The target is the TF-B3 domain-containing protein from Rubroshorea leprosula.

Target sequence: MHLPDVDGGRSVDLTVNASGTQRIFGYYTRDGANRRPVLRSGWRSYVRDKGLQVGHKILFQCVDGFPQYQISAKKKIILLGQETWAEF

Starting binder sequence: MILIEVREYEGDLAPLFSKNGEMPLLGISIRVIPDDEEAIKKFLKEEYDIDFSELEIEEEDDDPDVIRAYSAFKNGKSFEVYLLKFRLPQ

Co-folded model of the target and the binder:
């Protein structure tokens, strides 16, 4: 999966498909020696809108087309006696 | 008083878009604490073993209830820390 290169302290807006709805996430690297990239704007709203709880997980994917990023939330369910991950 | 909300994920938020792109949510805690720096430091150190110097300040401007947002990455886990406005029940 390819992440965009950004200058430290600058942000780039990522357009992401979230279950058929486009969302904008701010993405940037911090200034200084620690240049870890982070999501910032829009992330908390997404997490709250999904009602994420312990045991859930988030999947982020790079796909062909536009938007080239997709995000989904998944939870474990029991299907025919087996655990599986279902998108919600 | 303020609310402090901590969300704990397995893995690194920064490479969320990398190899598998999966990040399980391990824990959520919300606590009412005094609105002072020492109370915040004590909570984070006692509950999560996070020193205040390990927090990165985040810009958060899409939720009016957020006073301040931080992140941390420690021991293979990512933490989102929010200081939120406290509202007494009506």
């Amino acid at each position: 999966m390819h992440l965009p290169d950004v200058d430290g302290g600058r942000s780039v807006d990522l357009t992401v498909n979230a279950s058929g709805t486009q969302r904008i996430f701010g993405y940037y690297t911090r200034d200084g020696a620690n240049r870890r990239p982070v999501l910032r704007s829009g992330w908390r709203s997404y997490v709250r809108d999904k009602g994420l709880q312990v045991g859930h997980k988030i999947l982020f994917q790079c796909v062909d087309g536009f938007p080239q990023y997709q995000i989904s939330a998944k939870k474990k369910i029991i299907l025919l006696g087996q655990e599986t991950w279902a998108e919600f | 008083m303020i609310l402090i909300e901590v969300r704990e994920y397995e893995g690194d938020l920064a490479p969320l878009f990398s190899k598998n792109g999966e990040m399980p949510l391990l824990g959520i805690s919300i606590r009412v604490i005094p609105d002072d720096e020492e109370a915040i430091k004590k909570f984070l150190k006692e509950e999560y073993d996070i020193d205040f110097s390990e927090l990165e300040i985040e810009e958060e401007d899409d939720d009016p209830d957020v006073i301040r947002a931080y992140s941390a990455f420690k021991n293979g886990k990512s933490f989102e820390v929010y200081l939120l406005k406290f509202r007494l029940p009506q």

All structures and binding outcomes here are computed predictions, not measurements from an assay.

## Design 1

In which direction, if any, does the binder edit L25F move binding?

Result: No directional change is predicted. The edit replaces leucine with an aromatic ring in the binder's second strand. Neither version settles into a reliable position on the target, so there are no contacts to compare. The starting design remains the running best.

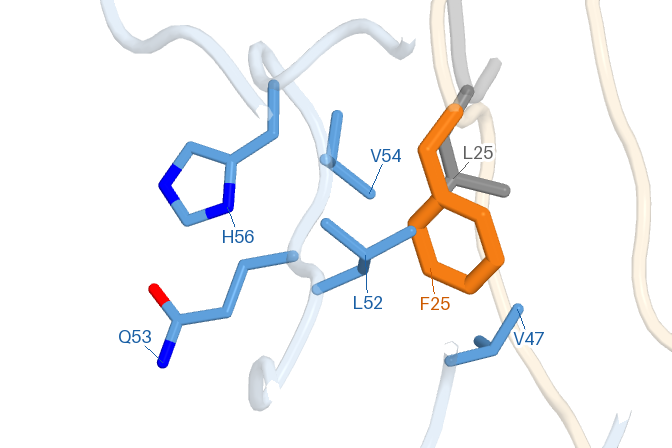
L25F near target V47, L52, Q53, V54 and H56, with the old side chain gray, the new one orange and target residues blue. Only one of the repeated predictions is pictured each time, with dashes for its possible hydrogen bonds; the text follows the consensus of the predictions, so the two can differ.

## Design 2

Does L26E damage the interface?

Result: No, predicted binding holds about level. Putting an acid in place of this hydrophobic second-strand residue leaves the binder's placement unresolved, and the edit is not kept.

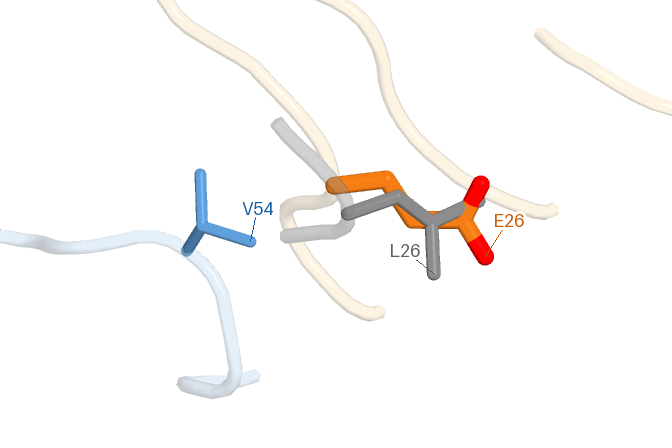
L26E beside target V54.

## Design 3

Does L16V make a stronger binder, a weaker one, or no difference?

Result: No change is predicted. Valine shortens a hydrophobic side chain in a binder loop, but the docking stays uncertain. The starting design stands.

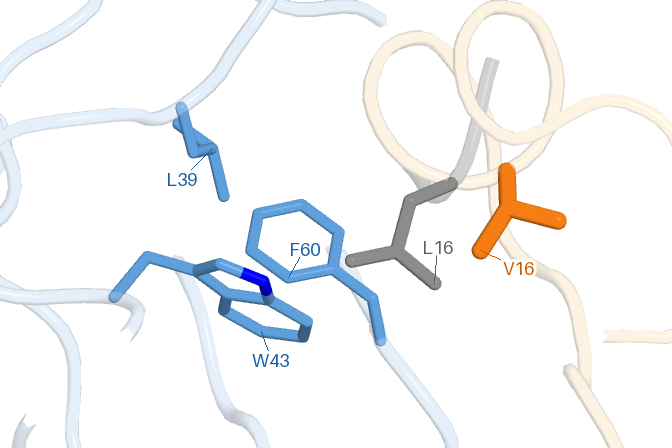
L16V with target L39, W43 and F60.

## Design 4

Which way, if at all, does binding shift with Y82R?

Result: Downward, as predicted binding deteriorates. An aromatic residue in the binder's fifth strand becomes a flexible, positive one. Neither version docks reliably, so contacts cannot explain the decline. Y82 stays.

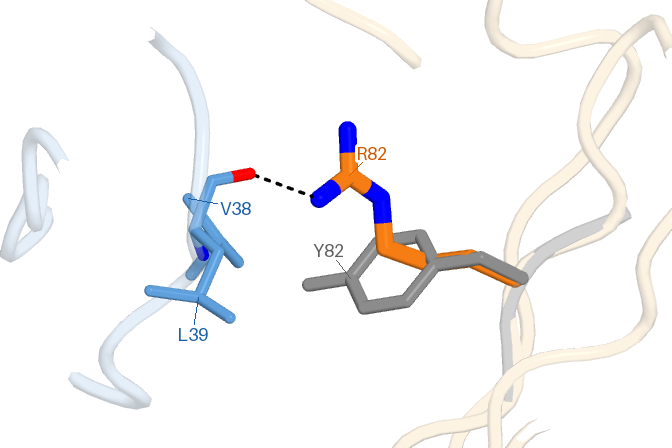
Y82R with target V38 and L39, the old binder overlaid on the new pose.

## Design 5

Is E60Y harmful to the interface?

Result: No, binding is expected to hold. Trading a charge for a ring in the binder's acidic loop does not resolve how the proteins meet. The edit is dropped.

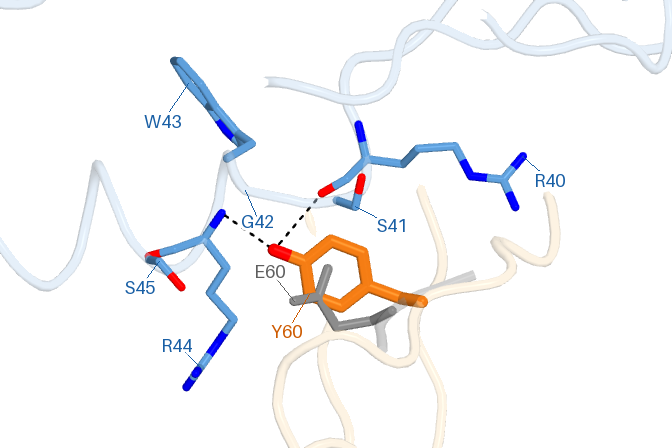
E60Y beside target R40 through S45.

## Design 6

Where does L25N belong: stronger binder, weaker binder, or no change?

Result: Weaker binder, by prediction. No dependable contacts explain this. Since phenylalanine is tolerated here and asparagine is not, this strand position may need a hydrophobic side chain. The running best keeps L25.

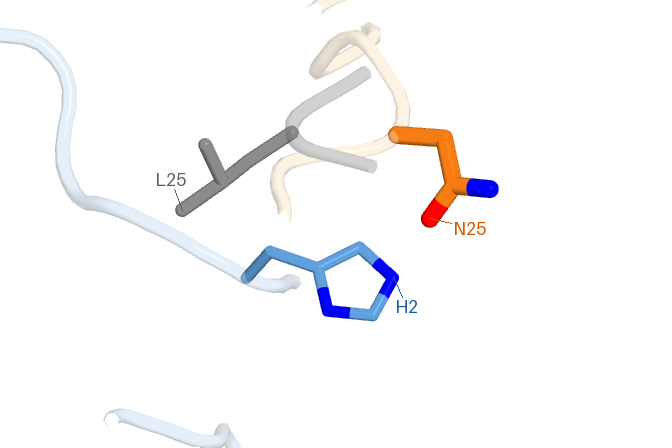
L25N with target H2, the old binder overlaid on the new pose.

## Design 7

Does binding rise, fall or stay level with L13I?

Result: It is predicted to stay level. This loop edit only moves a branch in a hydrophobic side chain, and the binder still has no well-defined placement. It is not carried forward.

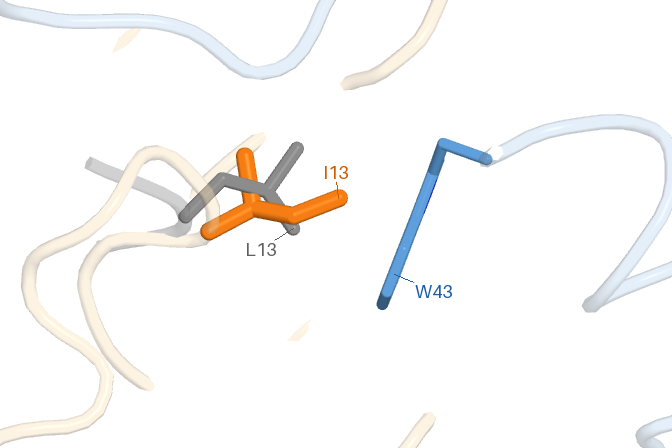
L13I next to target W43.

## Design 8

Does R7D/L26V/I28P/D61Y hurt the interface?

Result: No, modelled binding is about the same. The edits reverse a charge in the binder's first strand, put valine and proline into the second, and remove an acid from a loop. The docking remains uncertain, and opposing effects could be hidden in the combination. None is kept.

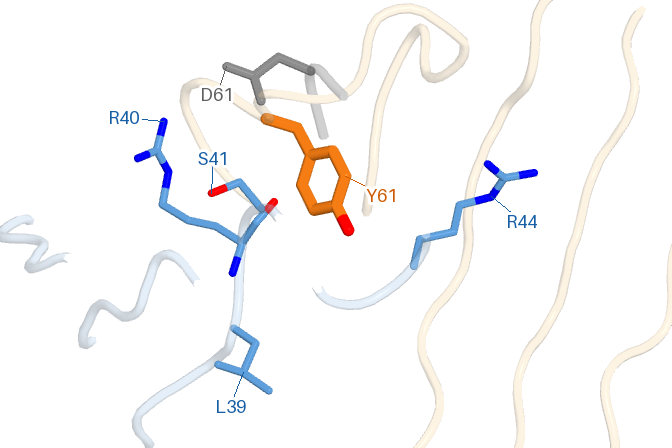
D61Y with target L39, R40, S41 and R44.

## Design 9

Is the Y82Q variant stronger, weaker or unchanged?

Result: Weaker, in the prediction. Again there are no reliable contacts to consult. Neutral glutamine falls short just as arginine does, which suggests that losing tyrosine matters, beyond any added charge. The starting design is still the running best.

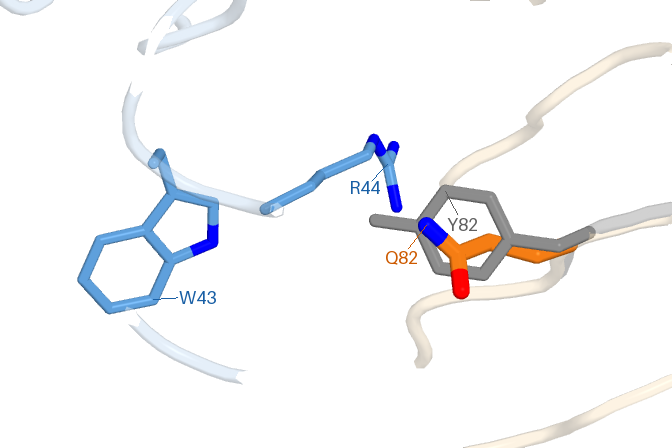
Y82Q near target W43 and R44.

## Design 10

What direction does binding take with R7Q?

Result: Upward, with a large predicted improvement. The binder now adopts a well-defined position, in which Q7, on its first strand, hydrogen-bonds to target W43 and rests against V47. The same target helix carries R44, with R48 close by, so the old arginine may have been repelled. Glutamine offers hydrogen bonding without that charge. R7D also removes the positive charge and brings no gain in design 8, but three other edits cloud that comparison. R7Q becomes the running best.

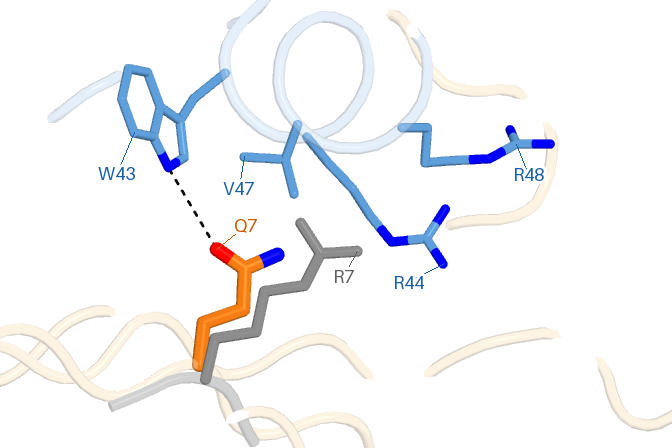
R7Q with target W43, R44, V47 and R48.

## Design 11

Does the interface suffer with L13R/K19P/M23P/L25S?

Result: Yes, predicted binding suffers greatly, and the defined placement is lost. In the running best, binder L13 lies against target W43, while K19 only grazes M1 and F60. Binder M23 pairs its backbone with target I58. Binder L25 does the same with G55 and H56, and also touches L52, Q53 and V54.

Proline lacks the backbone NH used in strand pairing, and arginine and serine replace hydrophobic side chains with polar ones. Any of these could contribute, but none is tested alone. All are discarded.

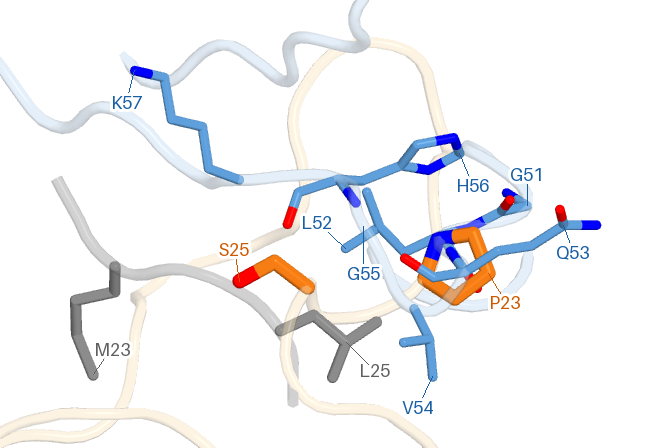
L25S and M23P along target G51 through K57, the variant overlaid on the earlier design's pose.

## Design 12

How does D63V sort: stronger, weaker or no change?

Result: No change is predicted. Binder D63, in the acidic loop, forms salt bridges with target R44 and R48, whereas valine makes no lasting contact. Binder D62 also loses its hydrogen bonds to target S45 and the G42 backbone, while binder E59 gains contact with R40. The lost bonds may be worth little because water competes for them, or the new contact may compensate. D63 stays.

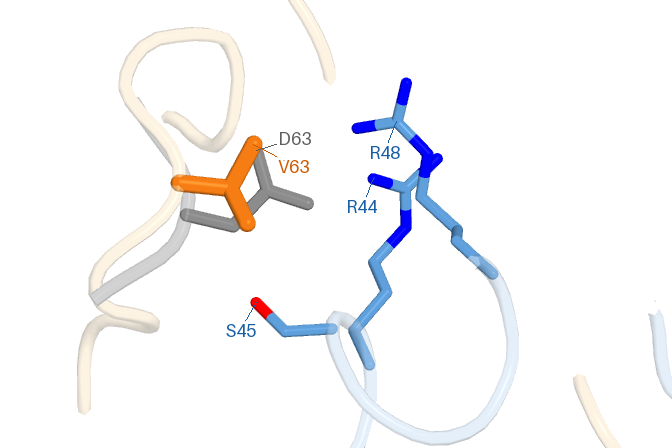
D63V with target R44, S45 and R48.

## Design 13

How, if at all, does F17I shift binding?

Result: Downward, as modelled binding deteriorates. From its loop, binder F17 nestles among target L14, F25, Y27, L39, W43 and F60. Isoleucine reaches only L3 and L39, giving up every aromatic partner. This pocket appears to need a broad ring, with hydrophobicity alone not enough. F17 is retained.

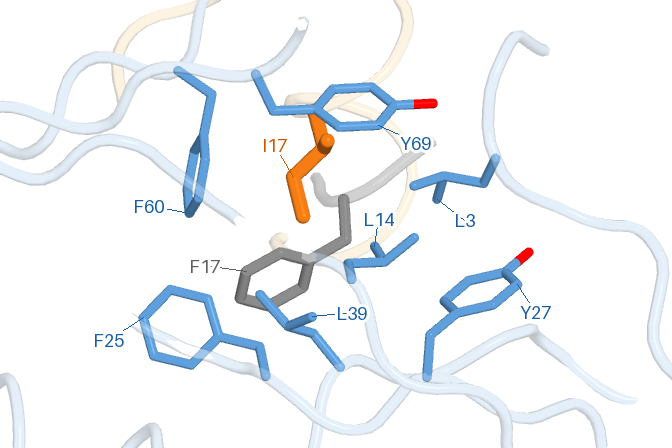
F17I among target L3, L14, F25, Y27, L39, F60 and Y69.

## Design 14

Is I28V/E60A/Y82P/L84A damaging to the interface?

Result: Yes, predicted binding drops sharply and the docking becomes uncertain. Beforehand, binder I28 brushes target L52 and V54, E60 lightly touches target R40 and S41, and both Y82 and L84 lean on target R44. The edits strip away side-chain bulk and put a proline into the fifth strand, possibly disturbing the fold too. Earlier losses at position 82 make Y82P a suspect, but its share is not isolated. The R7Q design remains the running best.

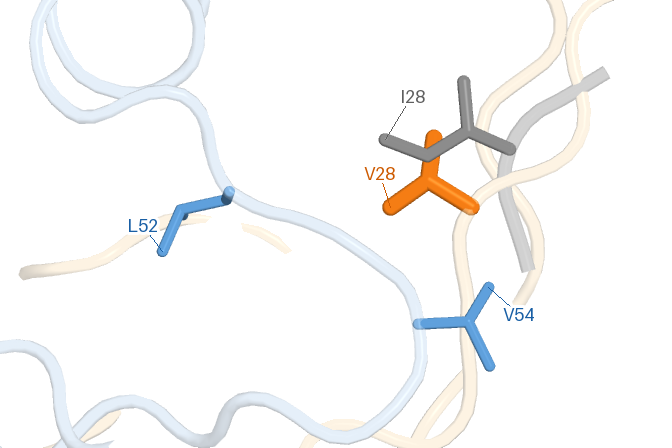
I28V near target L52 and V54, the variant overlaid on the earlier design's pose.

## Design 15

Does L16F count as stronger, weaker or unchanged?

Result: A stronger binder is predicted. Binder L16 touches only target F60, while phenylalanine reaches W43, I58, F60 and I71. The backbone of binder I57 also gains a hydrogen bond to target Y28. The larger ring probably fills more of the hydrophobic patch that neighbouring F17 occupies. The neutral result for valine comes from a binder without a settled position, so it says little about this fit. L16F joins R7Q in the running best.

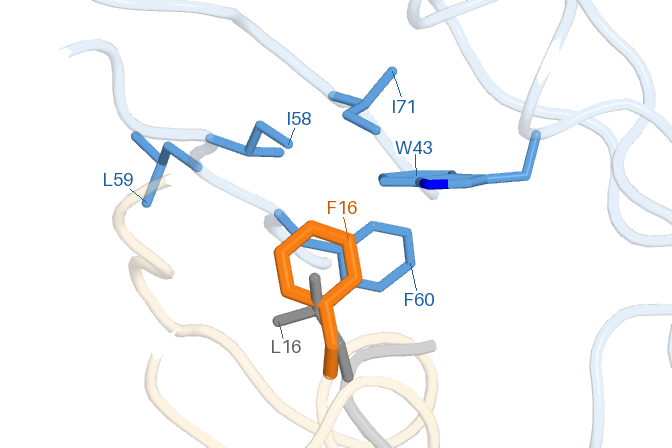
L16F with target W43, I58, L59, F60 and I71.

## Design 16

Which way, if either, does P15E/P24E/L25F/K85P take binding?

Result: Upward, as predicted binding improves. Binder loop positions 15 and 85 make no persistent target contact before or after. In the second strand, P24 only skims target H56 and K57, whereas E24 sits against G55. Binder F25 keeps leucine's contacts with target L52 and Q53 and its backbone bonds to G55 and H56.

Elsewhere, binder M23 gains contact with target W43, and binder E58 and E59 hydrogen-bond to the backbone of target L39. Binder Q7 loses W43 and V47, and N20 loses target Q61, so Q7's direct contacts seem dispensable here. Removing a proline may help the strand pair, and the new acids may suit this arginine-rich face, but no single edit can be credited. All four enter the running best.

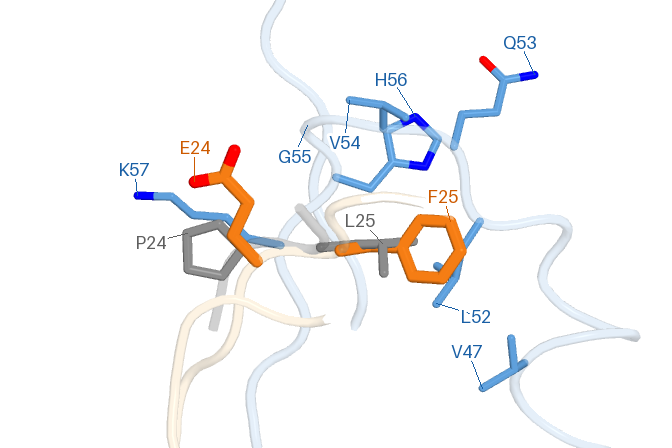
L25F and P24E with target V47 and L52 through K57.

## Design 17

Does Y82L impair the interface?

Result: Yes, binding is expected to suffer. Leucine touches target R44 as tyrosine does. However, binder E60 loses its hydrogen bonds to the backbone of target R40 and G42, along with its contact with S41. Tyrosine may help hold the acidic loop in place, which a smaller aliphatic side chain cannot do as well. The edit is dropped.

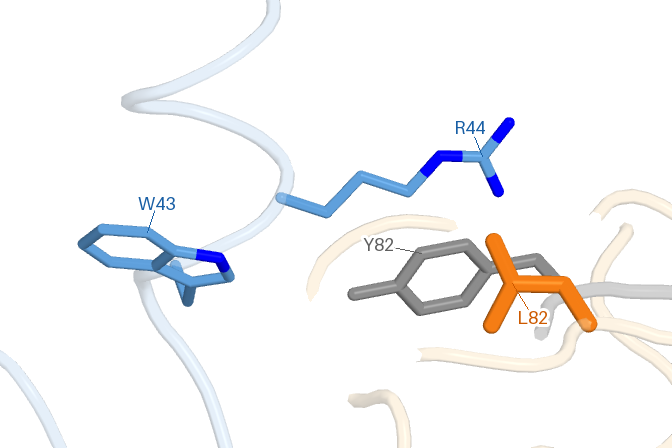
Y82L beside target W43 and R44.

## Design 18

Which bin fits Y82W: stronger binder, weaker binder, or no change?

Result: A much weaker binder is predicted. Tryptophan also lies against target R44, but binder F17 loses target L14 and F25, and binder E58 loses its bond to the L39 backbone. New contacts, from binder Q7 to target V47 and binder E22 to target K57 and K74, do not compensate.

The bulkier ring may nudge the binder out of its seat. With charged, polar, aliphatic and larger aromatic replacements all falling short, the position seems to need tyrosine's particular shape and chemistry. Y82 stays.

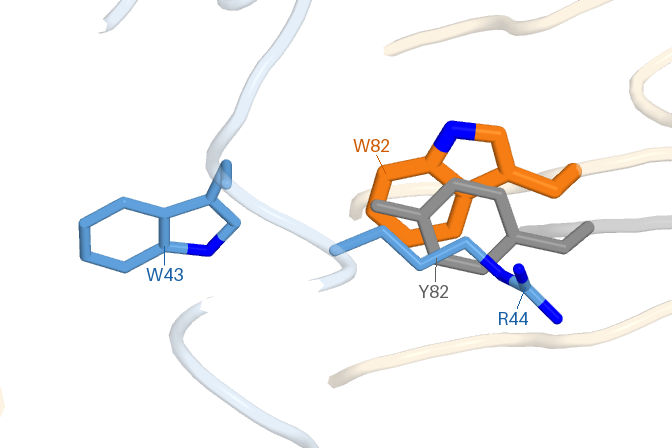
Y82W beside target W43 and R44.

## Design 19

In what direction, if any, does E22K change binding?

Result: No directional change is predicted. Binder E22, in the second strand, forms a salt bridge with target K57, while lysine merely grazes I58. Binder E59 gains contact with target Y28, and E60 gains a hydrogen bond to the W43 backbone. The salt bridge may contribute little, or these gains may offset its loss. The edit is not kept.

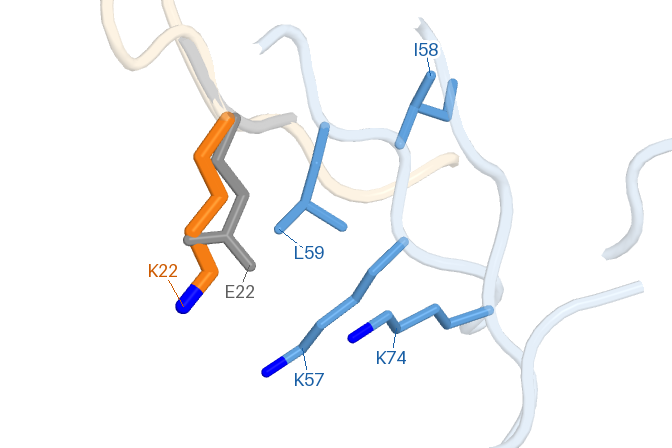
E22K with target K57, I58, L59 and K74.

## The best design

Design 16 is the best overall, carrying R7Q/P15E/L16F/P24E/L25F/K85P. It has a confidently modelled interface and is predicted to bind far better than the start.

Final binder sequence: MILIEVQEYEGDLAEFFSKNGEMEFLGISIRVIPDDEEAIKKFLKEEYDIDFSELEIEEEDDDPDVIRAYSAFKNGKSFEVYLLPFRLPQ

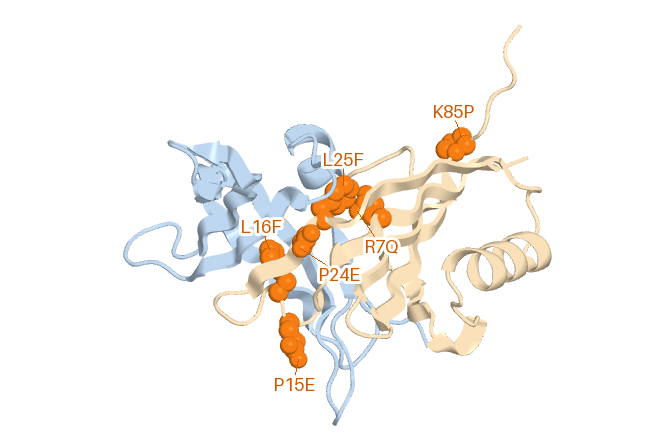
The whole final complex, with the target pale blue, the binder pale orange and side chains that differ from the start as orange spheres.

## What this target wants

The predictions favor aromatic rings at binder positions 16 and 17, filling the hydrophobic patch around target W43 and F60. Phenylalanine outperforms an aliphatic residue at both, and binder Y9, L13 and M23 add further contact with W43.

They also favor backbone pairing on either side of this patch. Binder N20, G21, M23 and F25 follow the target strand from F60 to G55, while binder E59, E60 and D61 pair with target L39 and R40. Position 25 suits leucine or phenylalanine, lying against target L52 and Q53.

Near the target helix, the predictions favor neutral glutamine over arginine at binder position 7, and tyrosine at 82, which rests on target R44 alongside binder L84. Binder E5, D12, E56, D61 and D63 complement the target's arginines, although the salt bridges of D63 and E22 can each be lost at no clear predicted cost.

The changes to avoid are shrinking F17, replacing Y82, restoring R7 and making position 25 small and polar. Prolines in the contacting strands also look risky, though that evidence comes only from combined edits.